A proline sits in a loop of the target, between a tyrosine and a histidine, its nonpolar ring available to a partner. The target is SugC, the ATP-binding protein of a trehalose importer from Actinomycetes, and the starting design is a 72-residue minibinder that meets it with two helices. Every structure and outcome here is computed, so effects on binding are a model's plausible guesses rather than measurements.

Target: MGSVSYKDVSKVYPGSPVPAVDNLNLDIEDGEFVALVGPSGCGKSTSLRMLAGLDDVDFGSVHIGGRDVTALPPKRRDIAMVFQNYALYPHMTVAGNMGYGLRVAGYGKEAIAERINEAARLLDLTEFLDRKPRALSGGQRQRVAMGRAIVRNPQVFLMDEPLSNLDAKLRVKTRSEIAQLQQRLGTTTVYVTHGPAARVGDI

Starting design: DKEVLKELRRETENFLENAIIEFYIYDELEYIKLAKELIEYLEEYAEDEEIREQKEKLKAMYEEFKRRYEER

Predicted starting complex, target first:
Amino acid sequence: MGSVSYKDVSKVYPGSPVPAVDNLNLDIEDGEFVALVGPSGCGKSTSLRMLAGLDDVDFGSVHIGGRDVTALPPKRRDIAMVFQNYALYPHMTVAGNMGYGLRVAGYGKEAIAERINEAARLLDLTEFLDRKPRALSGGQRQRVAMGRAIVRNPQVFLMDEPLSNLDAKLRVKTRSEIAQLQQRLGTTTVYVTHGPAARVGDI
Amino acid sequence: DKEVLKELRRETENFLENAIIEFYIYDELEYIKLAKELIEYLEEYAEDEEIREQKEKLKAMYEEFKRRYEER
Repeated sequence: MGSVSYKDVSKVYPGSPVPAVDNLNLDIEDGEFVALVGPSGCGKSTSLRMLAGLDDVDFGSVHIGGRDVTALPPKRRDIAMVFQNYALYPHMTVAGNMGYGLRVAGYGKEAIAERINEAARLLDLTEFLDRKPRALSGGQRQRVAMGRAIVRNPQVFLMDEPLSNLDAKLRVKTRSEIAQLQQRLGTTTVYVTHGPAARVGDI
Repeated sequence: DKEVLKELRRETENFLENAIIEFYIYDELEYIKLAKELIEYLEEYAEDEEIREQKEKLKAMYEEFKRRYEER
């Protein structure tokens, strides 16, 4: 259901003689983890943003779950975006962090708890739900950020690795951990990396 | 103490960087409320210069989010 397709997609920014993305055709099956790898400036982040609806598509179309979402705003595409430099909300517990969006959206307390508990089981966070983020390891905090995305129940996770060379070793470890978590979650994931780091979990 | 302030500065900066994008992906009201809550939480740490600067950035962001929400 969460398949992704780019169909003849191009993007040309004003003032640029060369397309940022030139006739991209890419099919990602439901449940696949796909890493877009390459040097900065090769259109990877642009391709992710066009799928999210954060950049317009100049030519072609983008599809999520078989539906043409090209004209839909980001909030109608049923996606969740996870950043490597994620923010956790320090005034809330782990459970509070994970369920905040659902609470604002007016979900009932039992429905929110059910989604939090299921995400926590998948992420090995069940024992930490009542703790504040400062009491967690870096890996656990990242999993809380993933938990926020999981409880939204999106069709697709979108992950954009920030351009930072200060923590290259941490970036490689983080990519591997994300790929392993994706294998347990099964949700279609598009992950953009900036460097030669190996593609993980190509299906 | 020093570790709490260091973590708070980091989390606040990451929020400032990400919320602009997340505001467009998710429920706008979610991020308006979250920005307000974080501004109020930071009041307890306002003696720190960096926290004061971050709080002012959050206030500007909060007003911009409200403005955009009201225009739709």

The proline is target P90. Each trial edits the incumbent, the best design so far, which at first is the starting design.

## Trial 1: L8H

L8H is expected to hurt binding badly. In the incumbent, L8 on the binder's first helix rests against target P90; with histidine there, the model finds no reliable placement for the binder. A polar imidazole is probably a poor substitute for leucine against the proline ring.

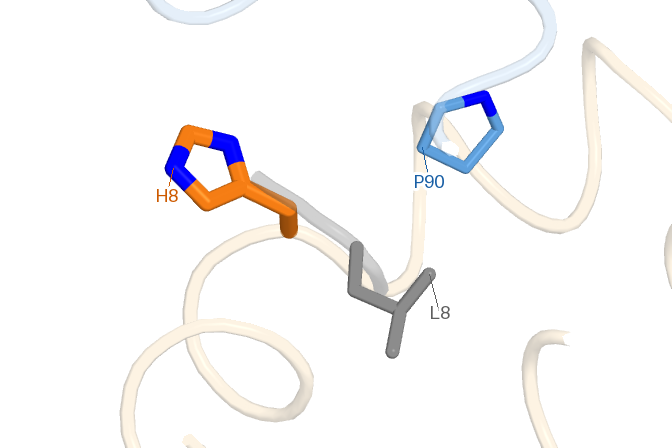
L8H, laid onto the incumbent's pose beside target P90, with the old side chain gray, the new one orange and target residues blue. Dashes in these pictures mark polar contacts in a single prediction; only those that persist from model to model count as bonds in the text.

## Trial 2: N18L+I25E

N18L+I25E underperforms severely in silico. Both positions lie on the first helix: binder N18 touches target F83 and hydrogen-bonds to the N85 backbone, while I25 nestles against target L54, I79 and M81. The variant has no dependable pose. Leucine cannot make the side-chain hydrogen bond, and glutamate brings charge to a greasy patch, so either edit could be responsible.

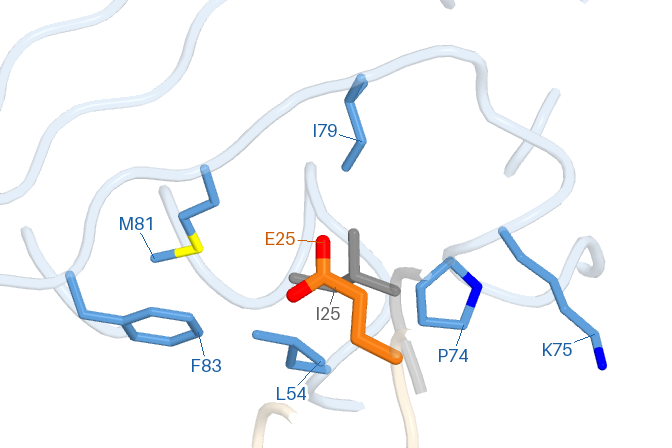
I25E among target L54, P74, K75, I79, M81 and F83.

## Trial 3: D27Y+E30I

With D27Y+E30I, the design is far less likely to bind, by the model. Binder D27, in the loop between the helices, only grazes target V104. E30, on the second helix, lies against target Y100, G101 and V104 and forms a salt bridge with R152. Losing that charge pair is a plausible cause, but the variant's placement is uncertain and the tyrosine may contribute.

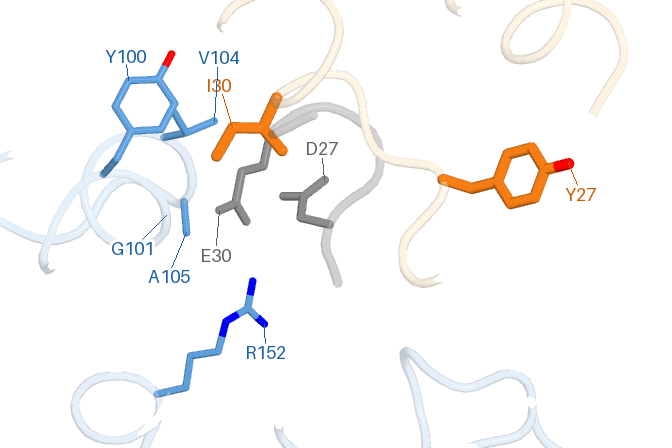
E30I and D27Y near target Y100, G101, V104, A105 and R152.

## Trial 4: R10F+E37W

R10F+E37W is far inferior by the score. Binder R10, on the first helix, sits near the like charge of target R141, while E37, on the second, touches and hydrogen-bonds to target H91 and Y100. No trustworthy complex emerges with the two aromatics. Any relief from repulsion may be outweighed by tryptophan's bulk and the loss of glutamate's hydrogen bonds, though the edits cannot be separated.

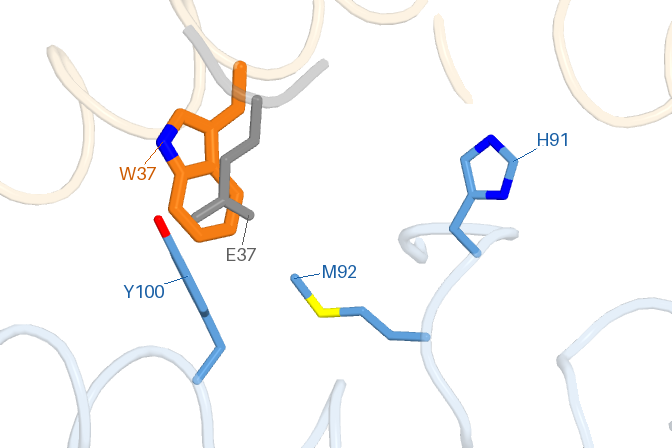
E37W beside target H91, M92 and Y100.

## Trial 5: E28D+E37R

E28D+E37R is also expected to hurt greatly. Binder E28, early in the second helix, forms a salt bridge with target K75, and aspartate keeps the charge with less reach. Arginine at 37 replaces the acceptor facing target H91 and Y100 with a long, positive donor. Either change might disrupt a polar pairing, and the model cannot place the variant with confidence.

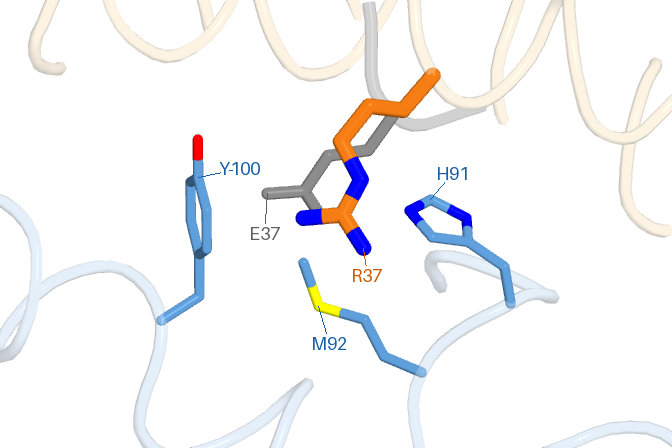
E37R beside target H91, M92 and Y100.

## Trial 6: F23W+Y26E

F23W+Y26E underperforms by a wide margin in silico. Binder F23, late in the first helix, only brushes target K75, whereas W23 hydrogen-bonds to target Y89. In the binder's loop, Y26 lies against target A80 and R152 and hydrogen-bonds to the M81 backbone; E26 trades all this for a salt bridge with R152.

The binder also shifts. Its L8 leaves target P90, and its E11 abandons target L88 for contact with P90 and a salt bridge to R141. The new polar pairs apparently do not make up for the original fit.

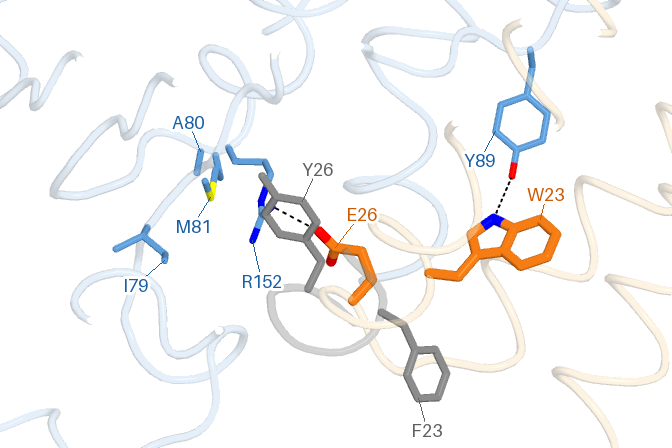
Y26E and F23W with target I79, A80, M81, Y89 and R152.

## Trial 7: E11V

E11V makes the design much less likely to bind, by the model. Binder E11, on the first helix, touches target L88 and hydrogen-bonds to its backbone. Valine is short and nonpolar, so it may leave that backbone group without a partner. The variant yields no credible pose.

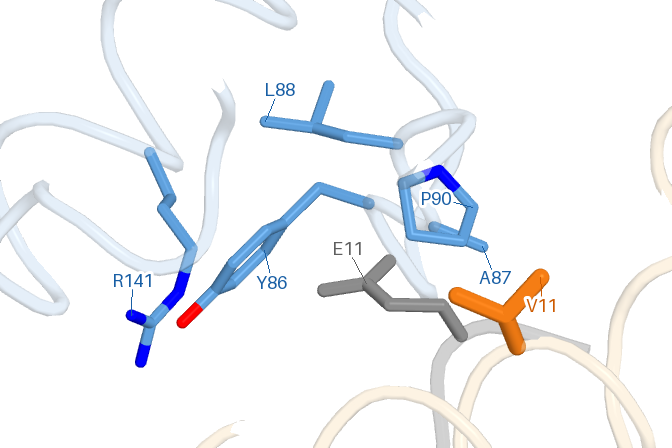
E11V near target Y86, A87, L88, P90 and R141.

## Trial 8: N18E

By the score, N18E is greatly inferior. Binder N18 fits against target F83 and bonds to the N85 backbone, but with glutamate the placement becomes unreliable. The new side chain is longer, charged and unable to donate a hydrogen bond, which suggests that this spot suits a compact, neutral amide.

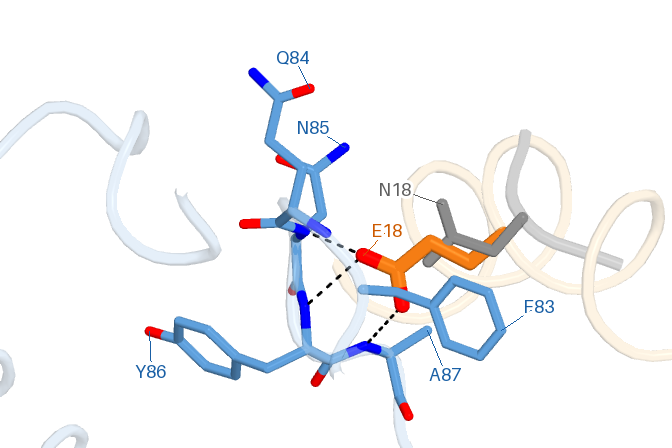
N18E near target F83, Q84, N85, Y86 and A87.

## Trial 9: E7F

E7F outperforms the incumbent in silico. Binder E7, on the first helix, touches target R134 and hydrogen-bonds to its backbone. F7 gives up that bond but spreads across target P90, P133, R134 and R141. Proline rings and arginine side chains both make good surfaces for an aromatic ring, so broader packing probably explains the gain. The edit is carried forward into the new incumbent.

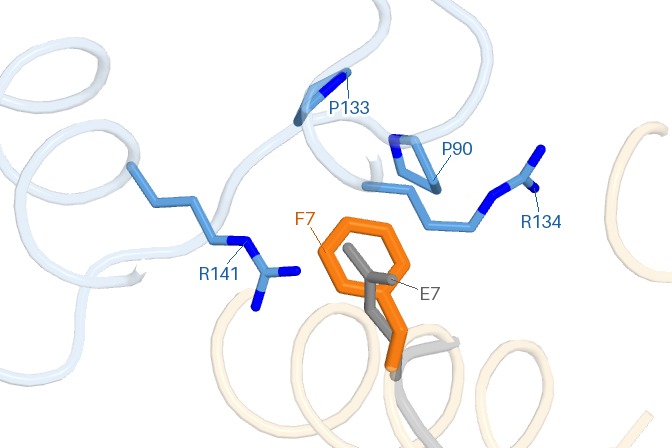
E7F among target P90, P133, R134 and R141.

## Trial 10: N14F+K33L

N14F+K33L is expected to hurt. Binder N14, on the first helix, lies along target N85, Y86 and A87, with hydrogen bonds to the backbone of the first two. F14 keeps the packing but loses the bonds. On the second helix, L33 touches target V104 just as K33 does. The missing hydrogen bonds are the likelier explanation, although neither edit is tested alone.

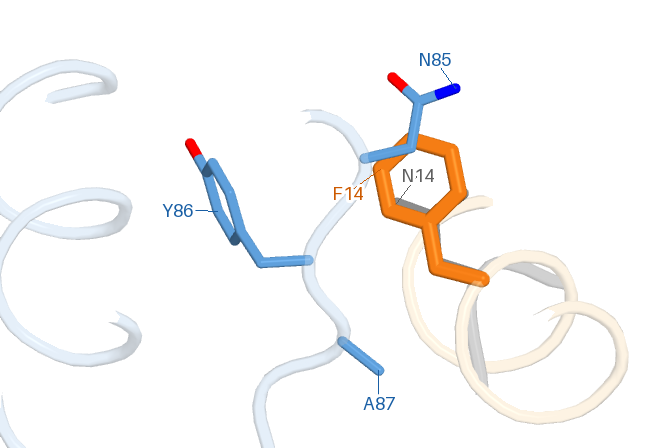
N14F against target N85, Y86 and A87.

## Trial 11: E22Q

E22Q, despite its similar shape, underperforms heavily in silico. Binder E22, on the first helix, rests on target F83, whereas Q22 only skims M81 and F83. Binder N14 gains a hydrogen bond to target N85, but binder V4, F15 and K33 lose contact with target R134, Y89 and V104, respectively. The interface seems to loosen, though the contacts do not explain why removing this charge costs so much.

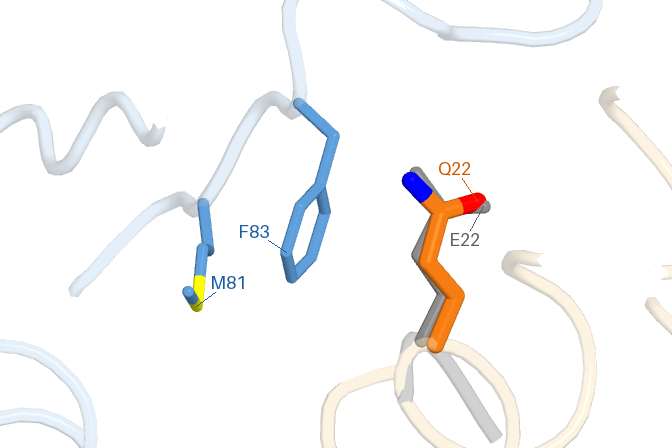
E22Q beside target M81 and F83.

## Trial 12: Y26L+L34M

The model rates Y26L+L34M far less likely to bind. Binder L26 makes only glancing contact with target Y89 and R152, losing tyrosine's packing on A80 and R152 and its bond to the M81 backbone. On the second helix, M34 keeps leucine's contacts with target Y89 and Y100, reaches H91 and M92, and makes a backbone hydrogen bond to Y100.

Elsewhere, binder F15 gains target A87, while binder N14 and N18 lose their packing on target Y86 and F83. As in trial 6, removing the tyrosine is a reasonable but unisolated suspect.

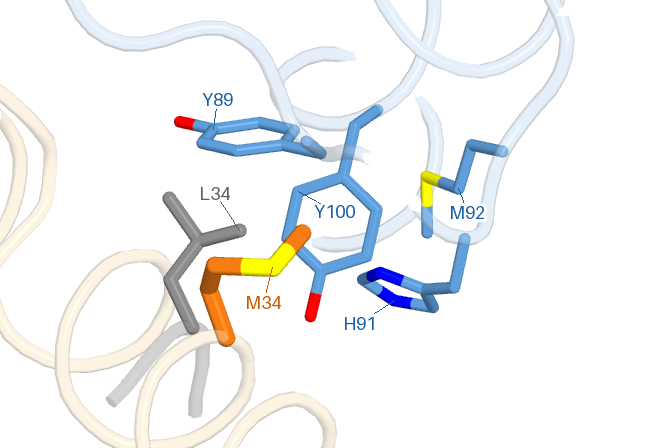
L34M among target Y89, H91, M92 and Y100.

## Trial 13: E11L

E11L is expected to hurt substantially. Binder E11's hydrogen bond to the target L88 backbone is impossible for a leucine side chain, and no convincing pose results. Leucine reaches farther than valine yet also fares poorly, pointing to polarity, more than length, as the missing property.

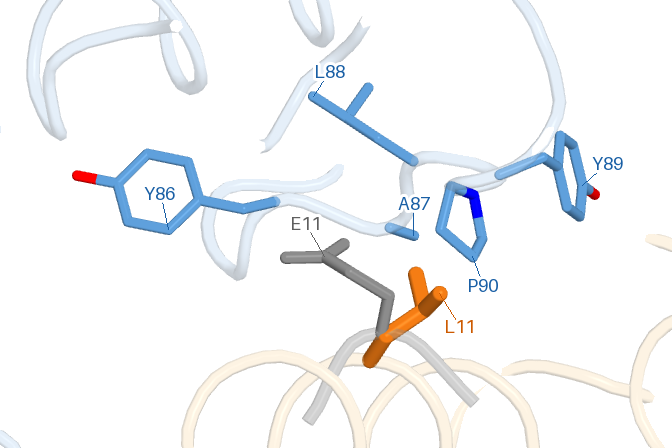
E11L near target Y86, A87, L88, Y89 and P90.

## Trial 14: E11Q+Y31Q

E11Q+Y31Q is superior by the score. Binder Q11 keeps the hydrogen bond to the target L88 backbone, though not glutamate's packing there, which suggests that the charge is dispensable. On the second helix, Y31 has only marginal contact with target Y89 and R152, and Q31 has no consistent partner.

Binder L34 gains a backbone hydrogen bond to target Y100, while binder F15, E30 and K33 lose packing on target Y89, Y100 and V104, respectively. These changes do not clearly explain the gain, and neither edit can take sole credit. Both join E7F in the incumbent.

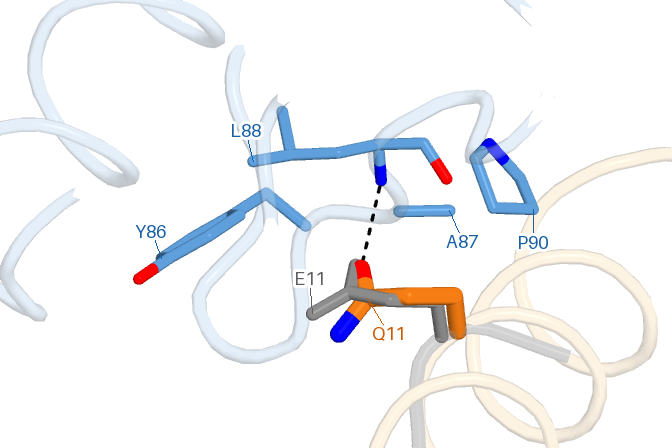
E11Q near target Y86, A87, L88 and P90.

## Trial 15: N18M+E30K

N18M+E30K falls far behind, underperforming the incumbent in silico. Binder N18 touches target F83 and hydrogen-bonds to both the backbone and side chain of N85, a role methionine is poorly equipped for. Lysine at 30 turns the salt bridge with target R152 into a potential repulsion. Either could explain why the model settles on no firm placement.

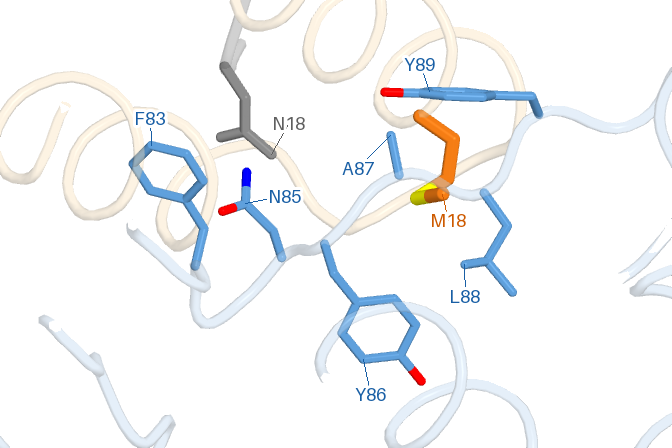
N18M, laid onto the incumbent's pose, with target F83, N85, Y86, A87, L88 and Y89.

## The resulting design

The best design carries E7F+E11Q+Y31Q. It is far superior to the start by the score, and its interface is predicted with confidence.

Final design: DKEVLKFLRRQTENFLENAIIEFYIYDELEQIKLAKELIEYLEEYAEDEEIREQKEKLKAMYEEFKRRYEER

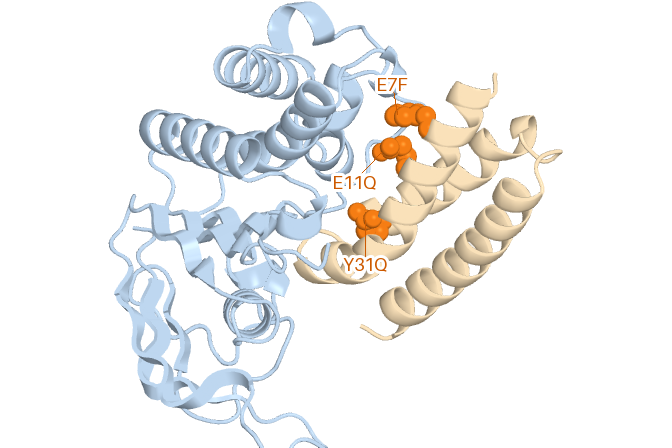
The whole final complex, with the target pale blue, the binder pale orange and side chains that differ from the start as orange spheres.

## What the target wants

The predictions favor nonpolar cover around target P90: phenylalanine at binder position 7, which also reaches P133, R134 and R141, and leucine at 8. Binder L38 and Y41 add to this cover but are untested. Along the target loop from N85 to L88, they favor hydrogen-bonding side chains, with glutamine or glutamate at 11 and asparagine at 14 and 18. Next to target F83, they prefer glutamate to glutamine at binder position 22.

Evidence from paired edits is less certain. It supports keeping binder I25 in the hydrophobic patch of target L54, I79 and M81, and Y26 against target A80, M81 and R152. It also supports glutamates at 28, 30 and 37, facing target K75, R152 and H91, respectively.

The predictions argue against greasy replacements for side chains that bond to the target loop's backbone, histidine at 8, an acid at 18 or 25, and positive charge at 30 or 37. New contacts are not expected to help much when they come at the cost of this fit.